# Side-chain replacements in a minibinder for a PadR family regulator

The target was a PadR family transcriptional regulator from Actinomycetes.

Target sequence: MPSLSLAEWIVLTLVDEAPTHGFAVAALTGDGGTVGRVWHVPRPVVYRSLDRLGAFELVRVEATEAGSRGPQRSILTTTPAGAGAVSDWLGRPVEHVRDLRSEFLVKLALLDRRGRGTADLVARQREVVAPLGRALERRQATASGFDRVLAAWRSENVLAALRFLDAVDTHS

Starting minibinder sequence: MSKYLKYLSSKDDIEVIKFWLRAWRDNGEETSLELLKDWVKEKLTKHGVSKEEAKEVALYLKKFVKENF

A model of the two together, with the target as the first chain:
Amino acid sequence: MPSLSLAEWIVLTLVDEAPTHGFAVAALTGDGGTVGRVWHVPRPVVYRSLDRLGAFELVRVEATEAGSRGPQRSILTTTPAGAGAVSDWLGRPVEHVRDLRSEFLVKLALLDRRGRGTADLVARQREVVAPLGRALERRQATASGFDRVLAAWRSENVLAALRFLDAVDTHS
Amino acid sequence: MSKYLKYLSSKDDIEVIKFWLRAWRDNGEETSLELLKDWVKEKLTKHGVSKEEAKEVALYLKKFVKENF
């Protein structure tokens, strides 16, 4: 499985919802789009992502429509490998706290679009974050000088992440 | 480097560059840096820069972004 960027994961997941056109994906990820309001993907990046996903055999052309007013349009869908990759990715927690505001939040939005619950993902995400908090508490307890200031800063970021996850869980 | 900036200056080019810089800075993904490099190489090649020179410039820019953002 090739390493995909967040933009490529977003595009793949939107194609997996139902067969669609590149311009429809770009509308969702652009300004004012339901996904773009969370993590914006410009139109040129959407088309480049579709090209790469096609080259990786995660997306394929299902049909080609003659454009009534413009150029020919391809209807795109996921392959079995693409659909499997989306399913696995949507269930996978992010590894780093900094990714909660990007990849994790986008996964929540994409699951919401699909009418899927988020409780399992949130629980898995908490299992990743909670140990980081305990490790930072131990380091803060044994650190001195400026190292203790750094440990406190990092601990506050993890605590904020845990509070966020609790808030999502309460309302999911 | 400055002689290549004219090939990367359209409104769309700037939007794409800013997107990948943001993606690297915010997400730390190596894949975003690879995508930036590949895009720059292709853009320069379309403007008549040799494939060899375009590759070298794209690698330089990738390294610069990785080290400074």
């Amino acid at each position: 499985m090739p390493s995909l960027s967040l933009a490529e994961w977003i595009v793949l997941t939107l194609v997996d919802e139902a067969p669609t056109h590149g311009f429809a994906v770009a509308a969702l990820t652009g300004d004012g789009g339901t996904v773009g309001r969370v993590w914006h993907v410009p139109r040129p990046v959407v088309y480049r992502s579709l090209d790469r996903l096609g080259a990786f055999e995660l997306v394929r052309v299902e049909a080609t429509e003659a454009g009534s007013r413009g150029p020919q349009r391809s209807i795109l869908t996921t392959t079995p490998a693409g659909a499997g990759a989306v399913s696995d990715w949507l269930g996978r927690p992010v590894e780093h706290v900094r990714d909660l505001r990007s990849e994790f939040l986008v996964k929540l939005a994409l699951l919401d679009r699909r009418g899927r619950g988020t409780a399992d993902l949130v629980a898995r995400q908490r299992e990743v974050v909670a140990p980081l908090g305990r490790a930072l508490e131990r380091r803060q307890a044994t650190a001195s000088g400026f190292d203790r200031v750094l440990a406190a800063w990092r601990s506050e970021n993890v605590l904020a992440a845990l509070r966020f996850l609790d808030a999502v869980d309460t309302h999911s | 480097m400055s002689k290549y900036l004219k090939y990367l200056s359209s409104k769309d080019d700037i939007e794409v560059i800013k997107f990948w810089l943001r993606a690297w800075r915010d997400n730390g993904e190596e894949t975003s840096l690879e995508l930036l490099k590949d895009w720059v190489k292709e853009k320069l090649t379309k403007h008549g820069v040799s494939k060899e020179e375009a590759k070298e410039v794209a690698l330089y820019l990738k390294k610069f972004v990785k080290e400074n953002f």

Every structure and every effect on binding described here was predicted by computer, and none was measured.

1. The first replacement was S32->H, in helix 3 of the binder, where the serine had no consistent contact with the target. The result was a predicted loss, so the starting design remained the parent for the next variant. The histidine variant could not be placed reliably on the target. A bulky ring may have been hard to fit here, but no modelled contacts were available to confirm that.

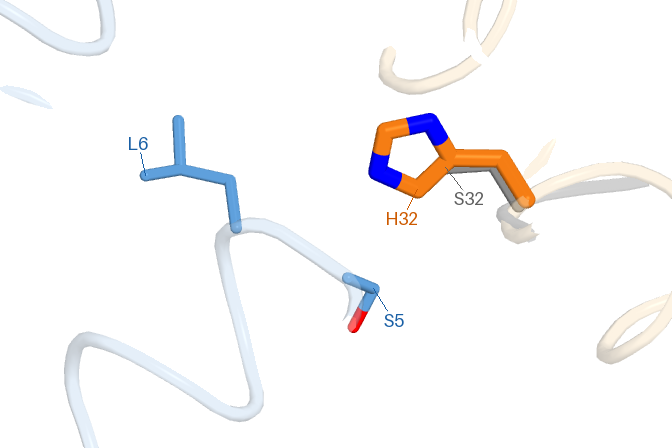
Binder replacement S32->H near target S5 and L6, with the old side chain in gray, the new one in orange and the target's residues in blue. Dashes in these pictures mark polar contacts in a single prediction; the text counts only contacts that most of the models share.

2. Farther along helix 3, W39->F changed a binder tryptophan that lay against target R48. This brought a large predicted gain, and the variant became the parent. The phenylalanine still rested on R48, while helix 2 made new contacts: binder D12 and E15 with target P44, and binder V16 with R48. The smaller ring probably let the neighboring helix settle more closely against the target.

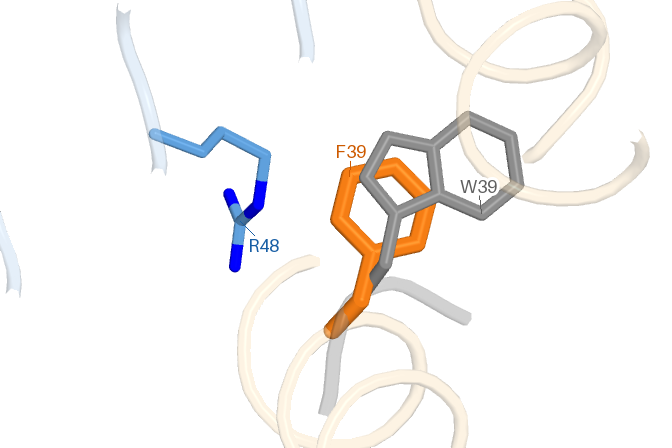
Binder replacement W39->F beside target R48.

3. D12->W put a tryptophan in helix 2, in place of an aspartate that touched target P44. By the model, the variant was far less likely to bind, and the parent was kept. No dependable bound arrangement emerged. Aromatic rings often stack well on proline, but this position may have had too little room for such a large one.

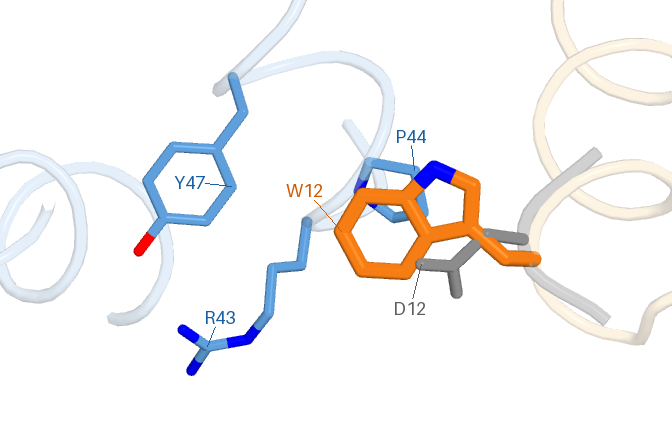
Binder replacement D12->W with target R43, P44 and Y47.

4. Binder F19, in helix 2, sat among target A7, W39, P42 and V45, and F19->M exchanged its ring for a flexible chain. The replacement was predicted to destabilize the complex severely and was dropped. Methionine reached W39, P42 and V45 but not A7. Added contacts, from binder V16 to target V45 and binder T31 to target L4, did not compensate. This hydrophobic patch seemed to need the broad, rigid face of a ring.

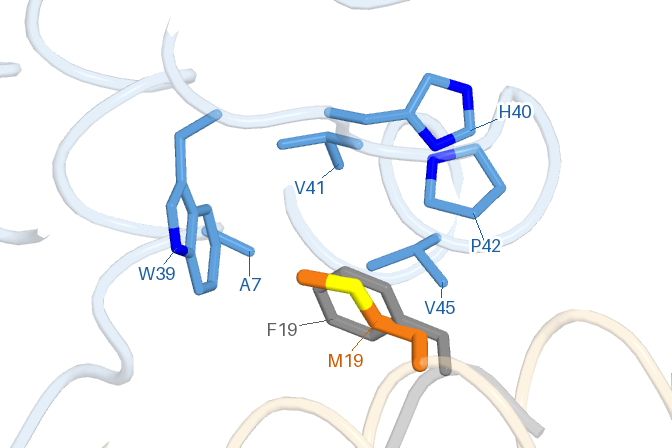
Binder replacement F19->M among target A7, W39, H40, V41, P42 and V45.

5. E15->Q removed the charge from a helix 2 glutamate that leaned on target P42 and P44. Predicted binding was essentially unchanged, and the parent stayed. The glutamine touched only P44, while binder T31 picked up target L4. With no salt bridge to lose, the position apparently accepted a neutral side chain of similar length and shape.

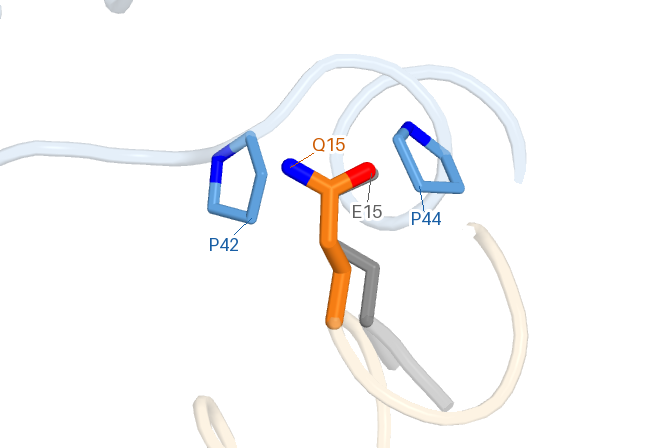
Binder replacement E15->Q next to target P42 and P44.

6. In the loop between helices 2 and 3, G28->E added an acidic side chain where glycine had only grazed target R98. The model found the variant about as likely to bind as the parent, so it was not carried forward. Yet the glutamate lay along R98 and formed a salt bridge with it, binder A23 met target W39, and binder N27 hydrogen-bonded to target S102. The cost of stripping water from the charges, or of losing glycine's backbone freedom, may have offset these contacts.

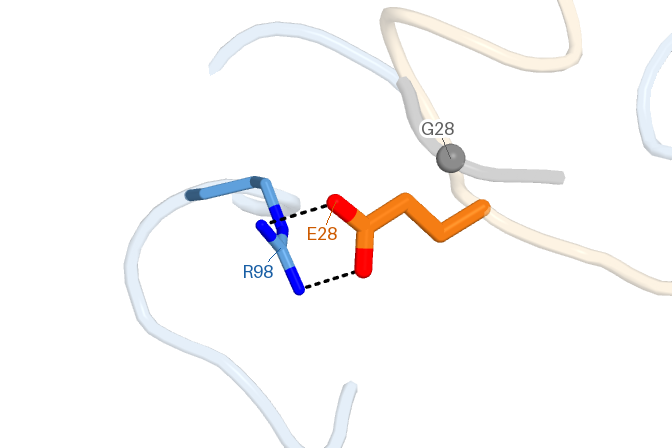
Binder replacement G28->E beside target R98.

7. E15->G removed the helix 2 side chain that rested on target P42 and P44. A large predicted loss followed, and the glutamate was retained. The model gave no trustworthy placement for this variant. Since glutamine had been tolerated, the missing charge was an unlikely cause. More plausibly, glycine left nothing to cover the prolines and also weakened the helix.

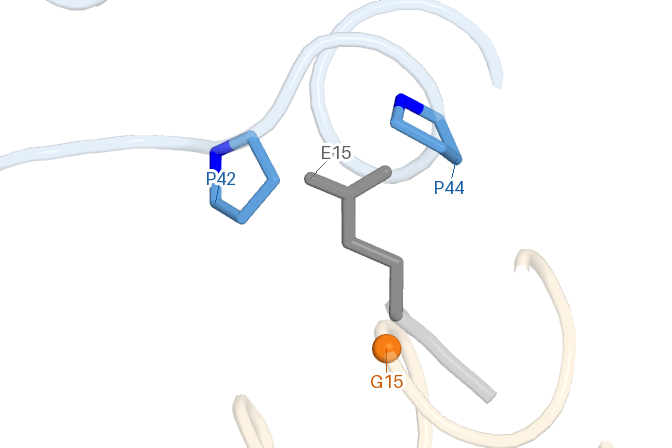
Binder replacement E15->G with target P42 and P44.

8. F19->I put a branched aliphatic residue where the helix 2 phenylalanine met target A7, W39, P42 and V45. This variant was much less likely to bind, by the model, and was set aside. Its position on the target was too uncertain for contacts to be read. Together with the methionine result, it suggested that hydrophobicity alone was not enough here and that a flat aromatic shape mattered.

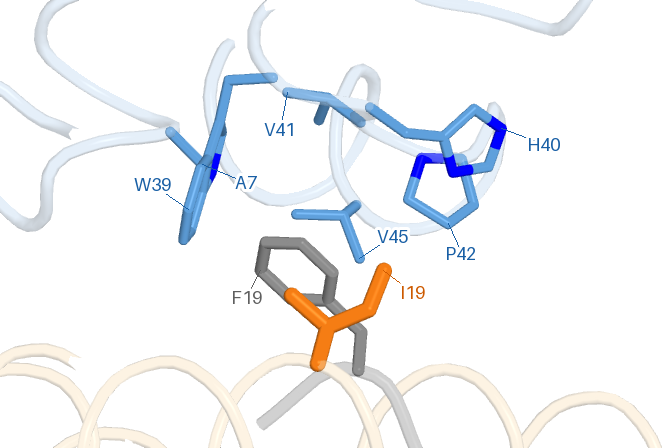
Binder replacement F19->I among target A7, W39, H40, V41, P42 and V45.

9. F19->Y added a hydroxyl to the same ring, which faced target A7, W39, P42 and V45. The replacement was predicted to stabilize the complex, and the variant became the new parent. Tyrosine kept those contacts, reached target V41 and formed a hydrogen bond with target W39. Elsewhere, hydrogen bonds appeared from binder R22 to the backbone of target H40 and from binder N27 to target S102. Tyrosine probably helped by preserving the aromatic fit while adding a polar anchor.

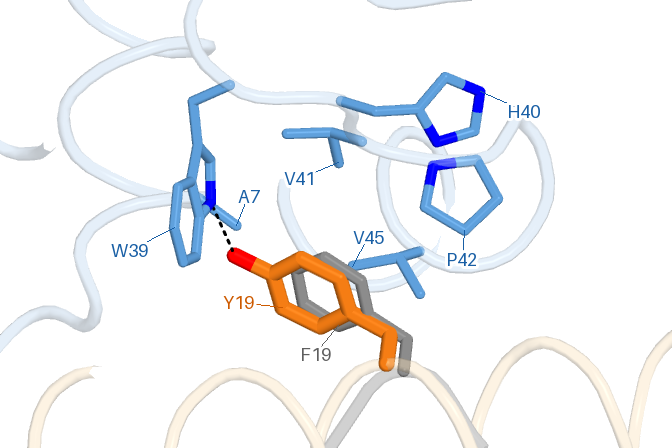
Binder replacement F19->Y among target A7, W39, H40, V41, P42 and V45.

10. One turn back along helix 2, V16->T changed a valine that touched target P44, V45 and R48. There was no clear predicted gain or loss, and valine stayed. Threonine, which has a similar shape but carries a hydroxyl in place of a methyl, held on to V45 alone. The contacts did not explain why this cost so little, though a small branched side chain may have been sufficient.

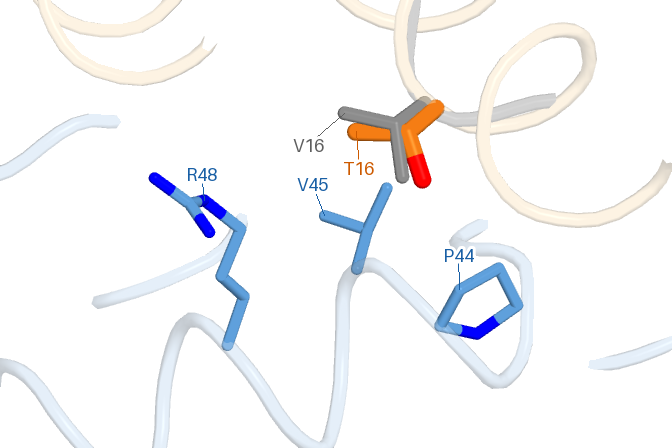
Binder replacement V16->T with target P44, V45 and R48.

11. W20->Y replaced a helix 2 tryptophan that lay on target V45. By the model, this variant was more likely to bind, and it took over as the parent. The tyrosine gave up V45 and hydrogen-bonded to target R48, while binder Y19 gained a hydrogen bond to the backbone of target A7. A slimmer ring with a polar tip likely suited a site next to an arginine better than the bulky indole had.

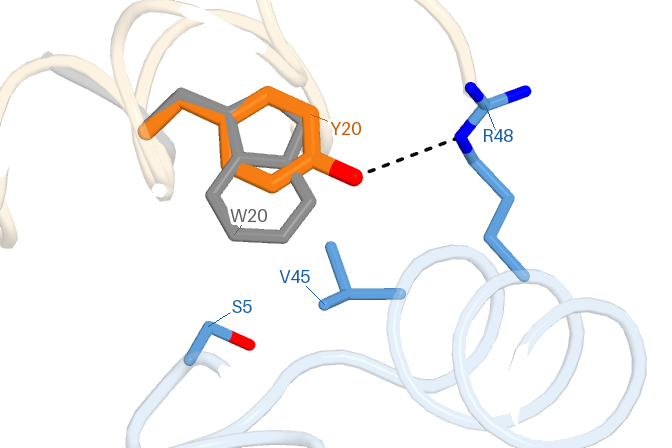
Binder replacement W20->Y with target S5, V45 and R48.

12. E29->Q neutralized a loop glutamate that sat against target S5 and hydrogen-bonded to the backbone of target L6. The predicted loss was large, and the parent was retained. Glutamine left both partners and touched target W39 instead. Binder R22 lost its contact with that tryptophan, and binder Y19 lost its bond to target A7. A carboxylate is a strong acceptor for backbone NH groups at the start of a helix, where L6 sat, and the amide was probably a poor substitute.

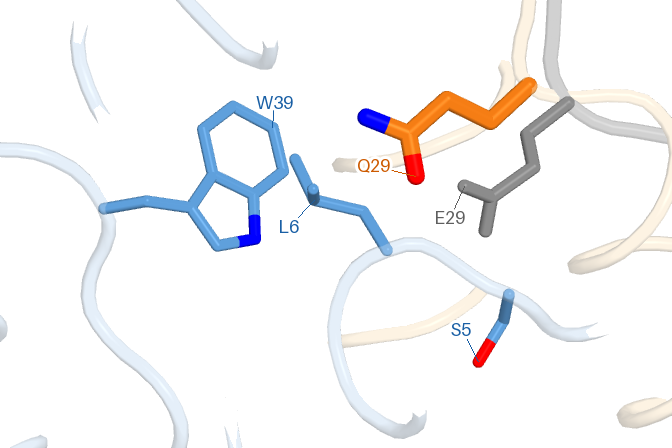
Binder replacement E29->Q with target S5, L6 and W39.

13. R22->S shortened a helix 2 arginine that lay across target W39 and hydrogen-bonded to the backbone of target H40. The change was predicted to destabilize the complex and was not kept. Serine made no lasting contact with the target. Binder Y19 also lost its packing against target W39 and V41 and its bond to target A7. The long arginine therefore seemed both to grip the target loop and to help seat the nearby tyrosine.

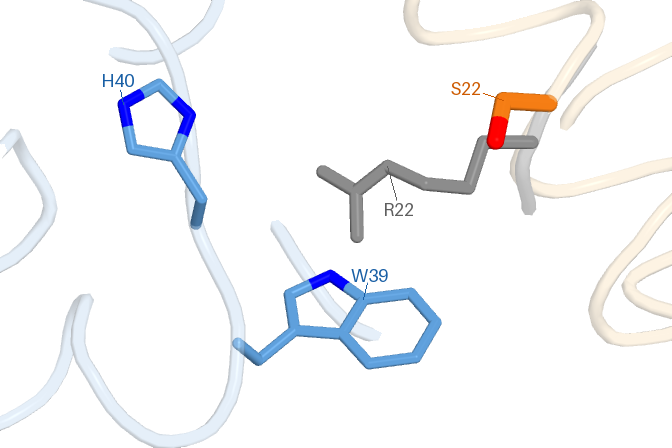
Binder replacement R22->S beside target W39 and H40.

14. A23->Q lengthened a helix 2 residue that had only brushed target W39. The model made this variant far less likely to bind, so alanine remained. The glutamine did press against W39, and binder Y20 against target R48. However, binder V16 came away from target V45 and R48, and the bond from binder Y19 to target A7 disappeared. The larger side chain may have acted as a wedge, making its own contact while shifting the rest of the helix.

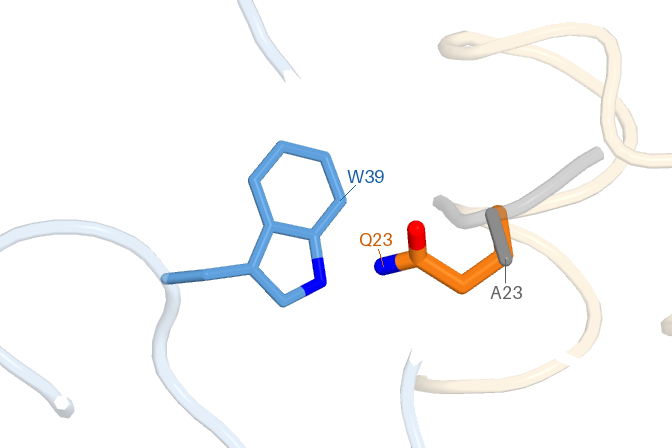
Binder replacement A23->Q beside target W39.

15. D12->N turned the helix 2 aspartate touching target P44 into its neutral counterpart. The predicted effect was negligible, and the parent stood. Asparagine kept the P44 contact, which, alongside the tryptophan result, suggested that size mattered more than charge here. The bond from binder Y19 to the backbone of target A7 vanished again, this time without a penalty, so its absence alone was unlikely to explain the earlier losses.

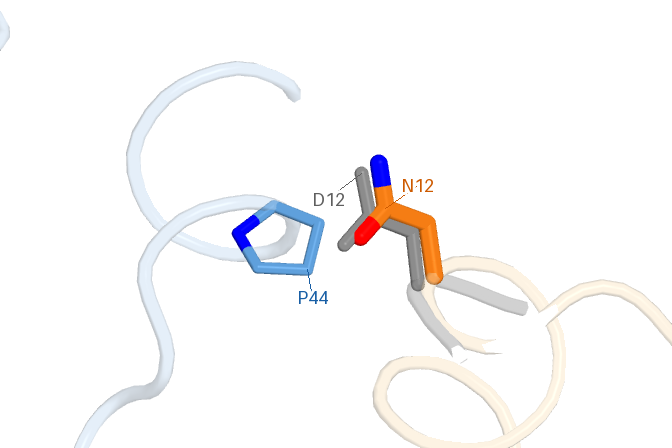
Binder replacement D12->N next to target P44.

16. In helix 3, F39->M replaced the binder phenylalanine resting on target R48. The complex was predicted to be about as stable as before, and phenylalanine was kept. Methionine also lay against R48, although binder Y19 lost its bond to target A7. Unlike position 19, this site apparently did not need a ring, and a nonpolar side chain less bulky than tryptophan could serve.

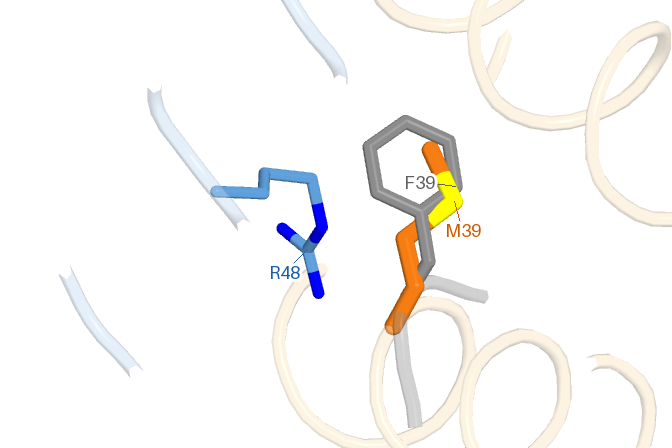
Binder replacement F39->M beside target R48.

17. E15->F put an aromatic ring in place of the helix 2 glutamate, which in this parent touched target P42. The outcome was a large predicted loss, and the parent was unchanged. Phenylalanine only skimmed target P42 and P44, and the bond from binder Y19 to target A7 was lost. The rigid ring probably could not lie along the proline surface as the flexible glutamate and glutamine had.

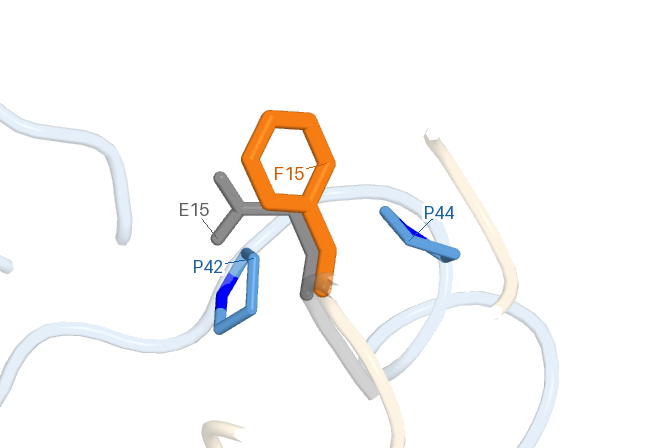
Binder replacement E15->F with target P42 and P44.

The best design overall was variant 11, which carried W39->F, F19->Y and W20->Y. By the model, it was far more likely to bind than the starting design, and its interface was predicted with confidence.

Final minibinder sequence: MSKYLKYLSSKDDIEVIKYYLRAWRDNGEETSLELLKDFVKEKLTKHGVSKEEAKEVALYLKKFVKENF

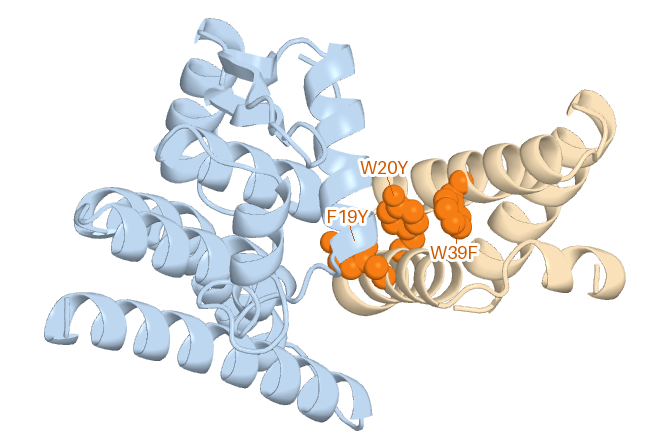
The whole final complex, with the target in pale blue, the binder in pale orange and the side chains that differ from the start as orange spheres.

Against this target, the predictions favored an interface centered on binder helix 2. Position 19 needed an aromatic ring, preferably tyrosine, on the patch formed by target A7, W39, V41, P42 and V45. Beside it, they favored a long arginine at 22 to reach target W39 and H40, and a small alanine at 23. In the binder loop, they favored a charged glutamate at 29 facing the backbone of target L6.

Around target R48, the model preferred tyrosine at binder position 20 and phenylalanine or methionine at 39. Near the target's prolines, shape seemed to count for more than charge or polarity: aspartate or asparagine served at binder position 12, glutamate or glutamine at 15, and valine or threonine at 16. Other modelled contacts went untested, including binder T31 with target S3 to S5, binder L35 with target R52, and the salt bridge from binder E42 to target R48.

The predictions argued against tryptophan at binder positions 12, 20 and 39, extra bulk at 23 or 32, and glycine or phenylalanine at 15. They also disfavored removing the ring at 19, the reach at 22 or the charge at 29. An added contact, even a salt bridge, did not guarantee a predicted gain, and the favored replacements were those that changed an aromatic side chain while its neighbors also gained contacts with the target.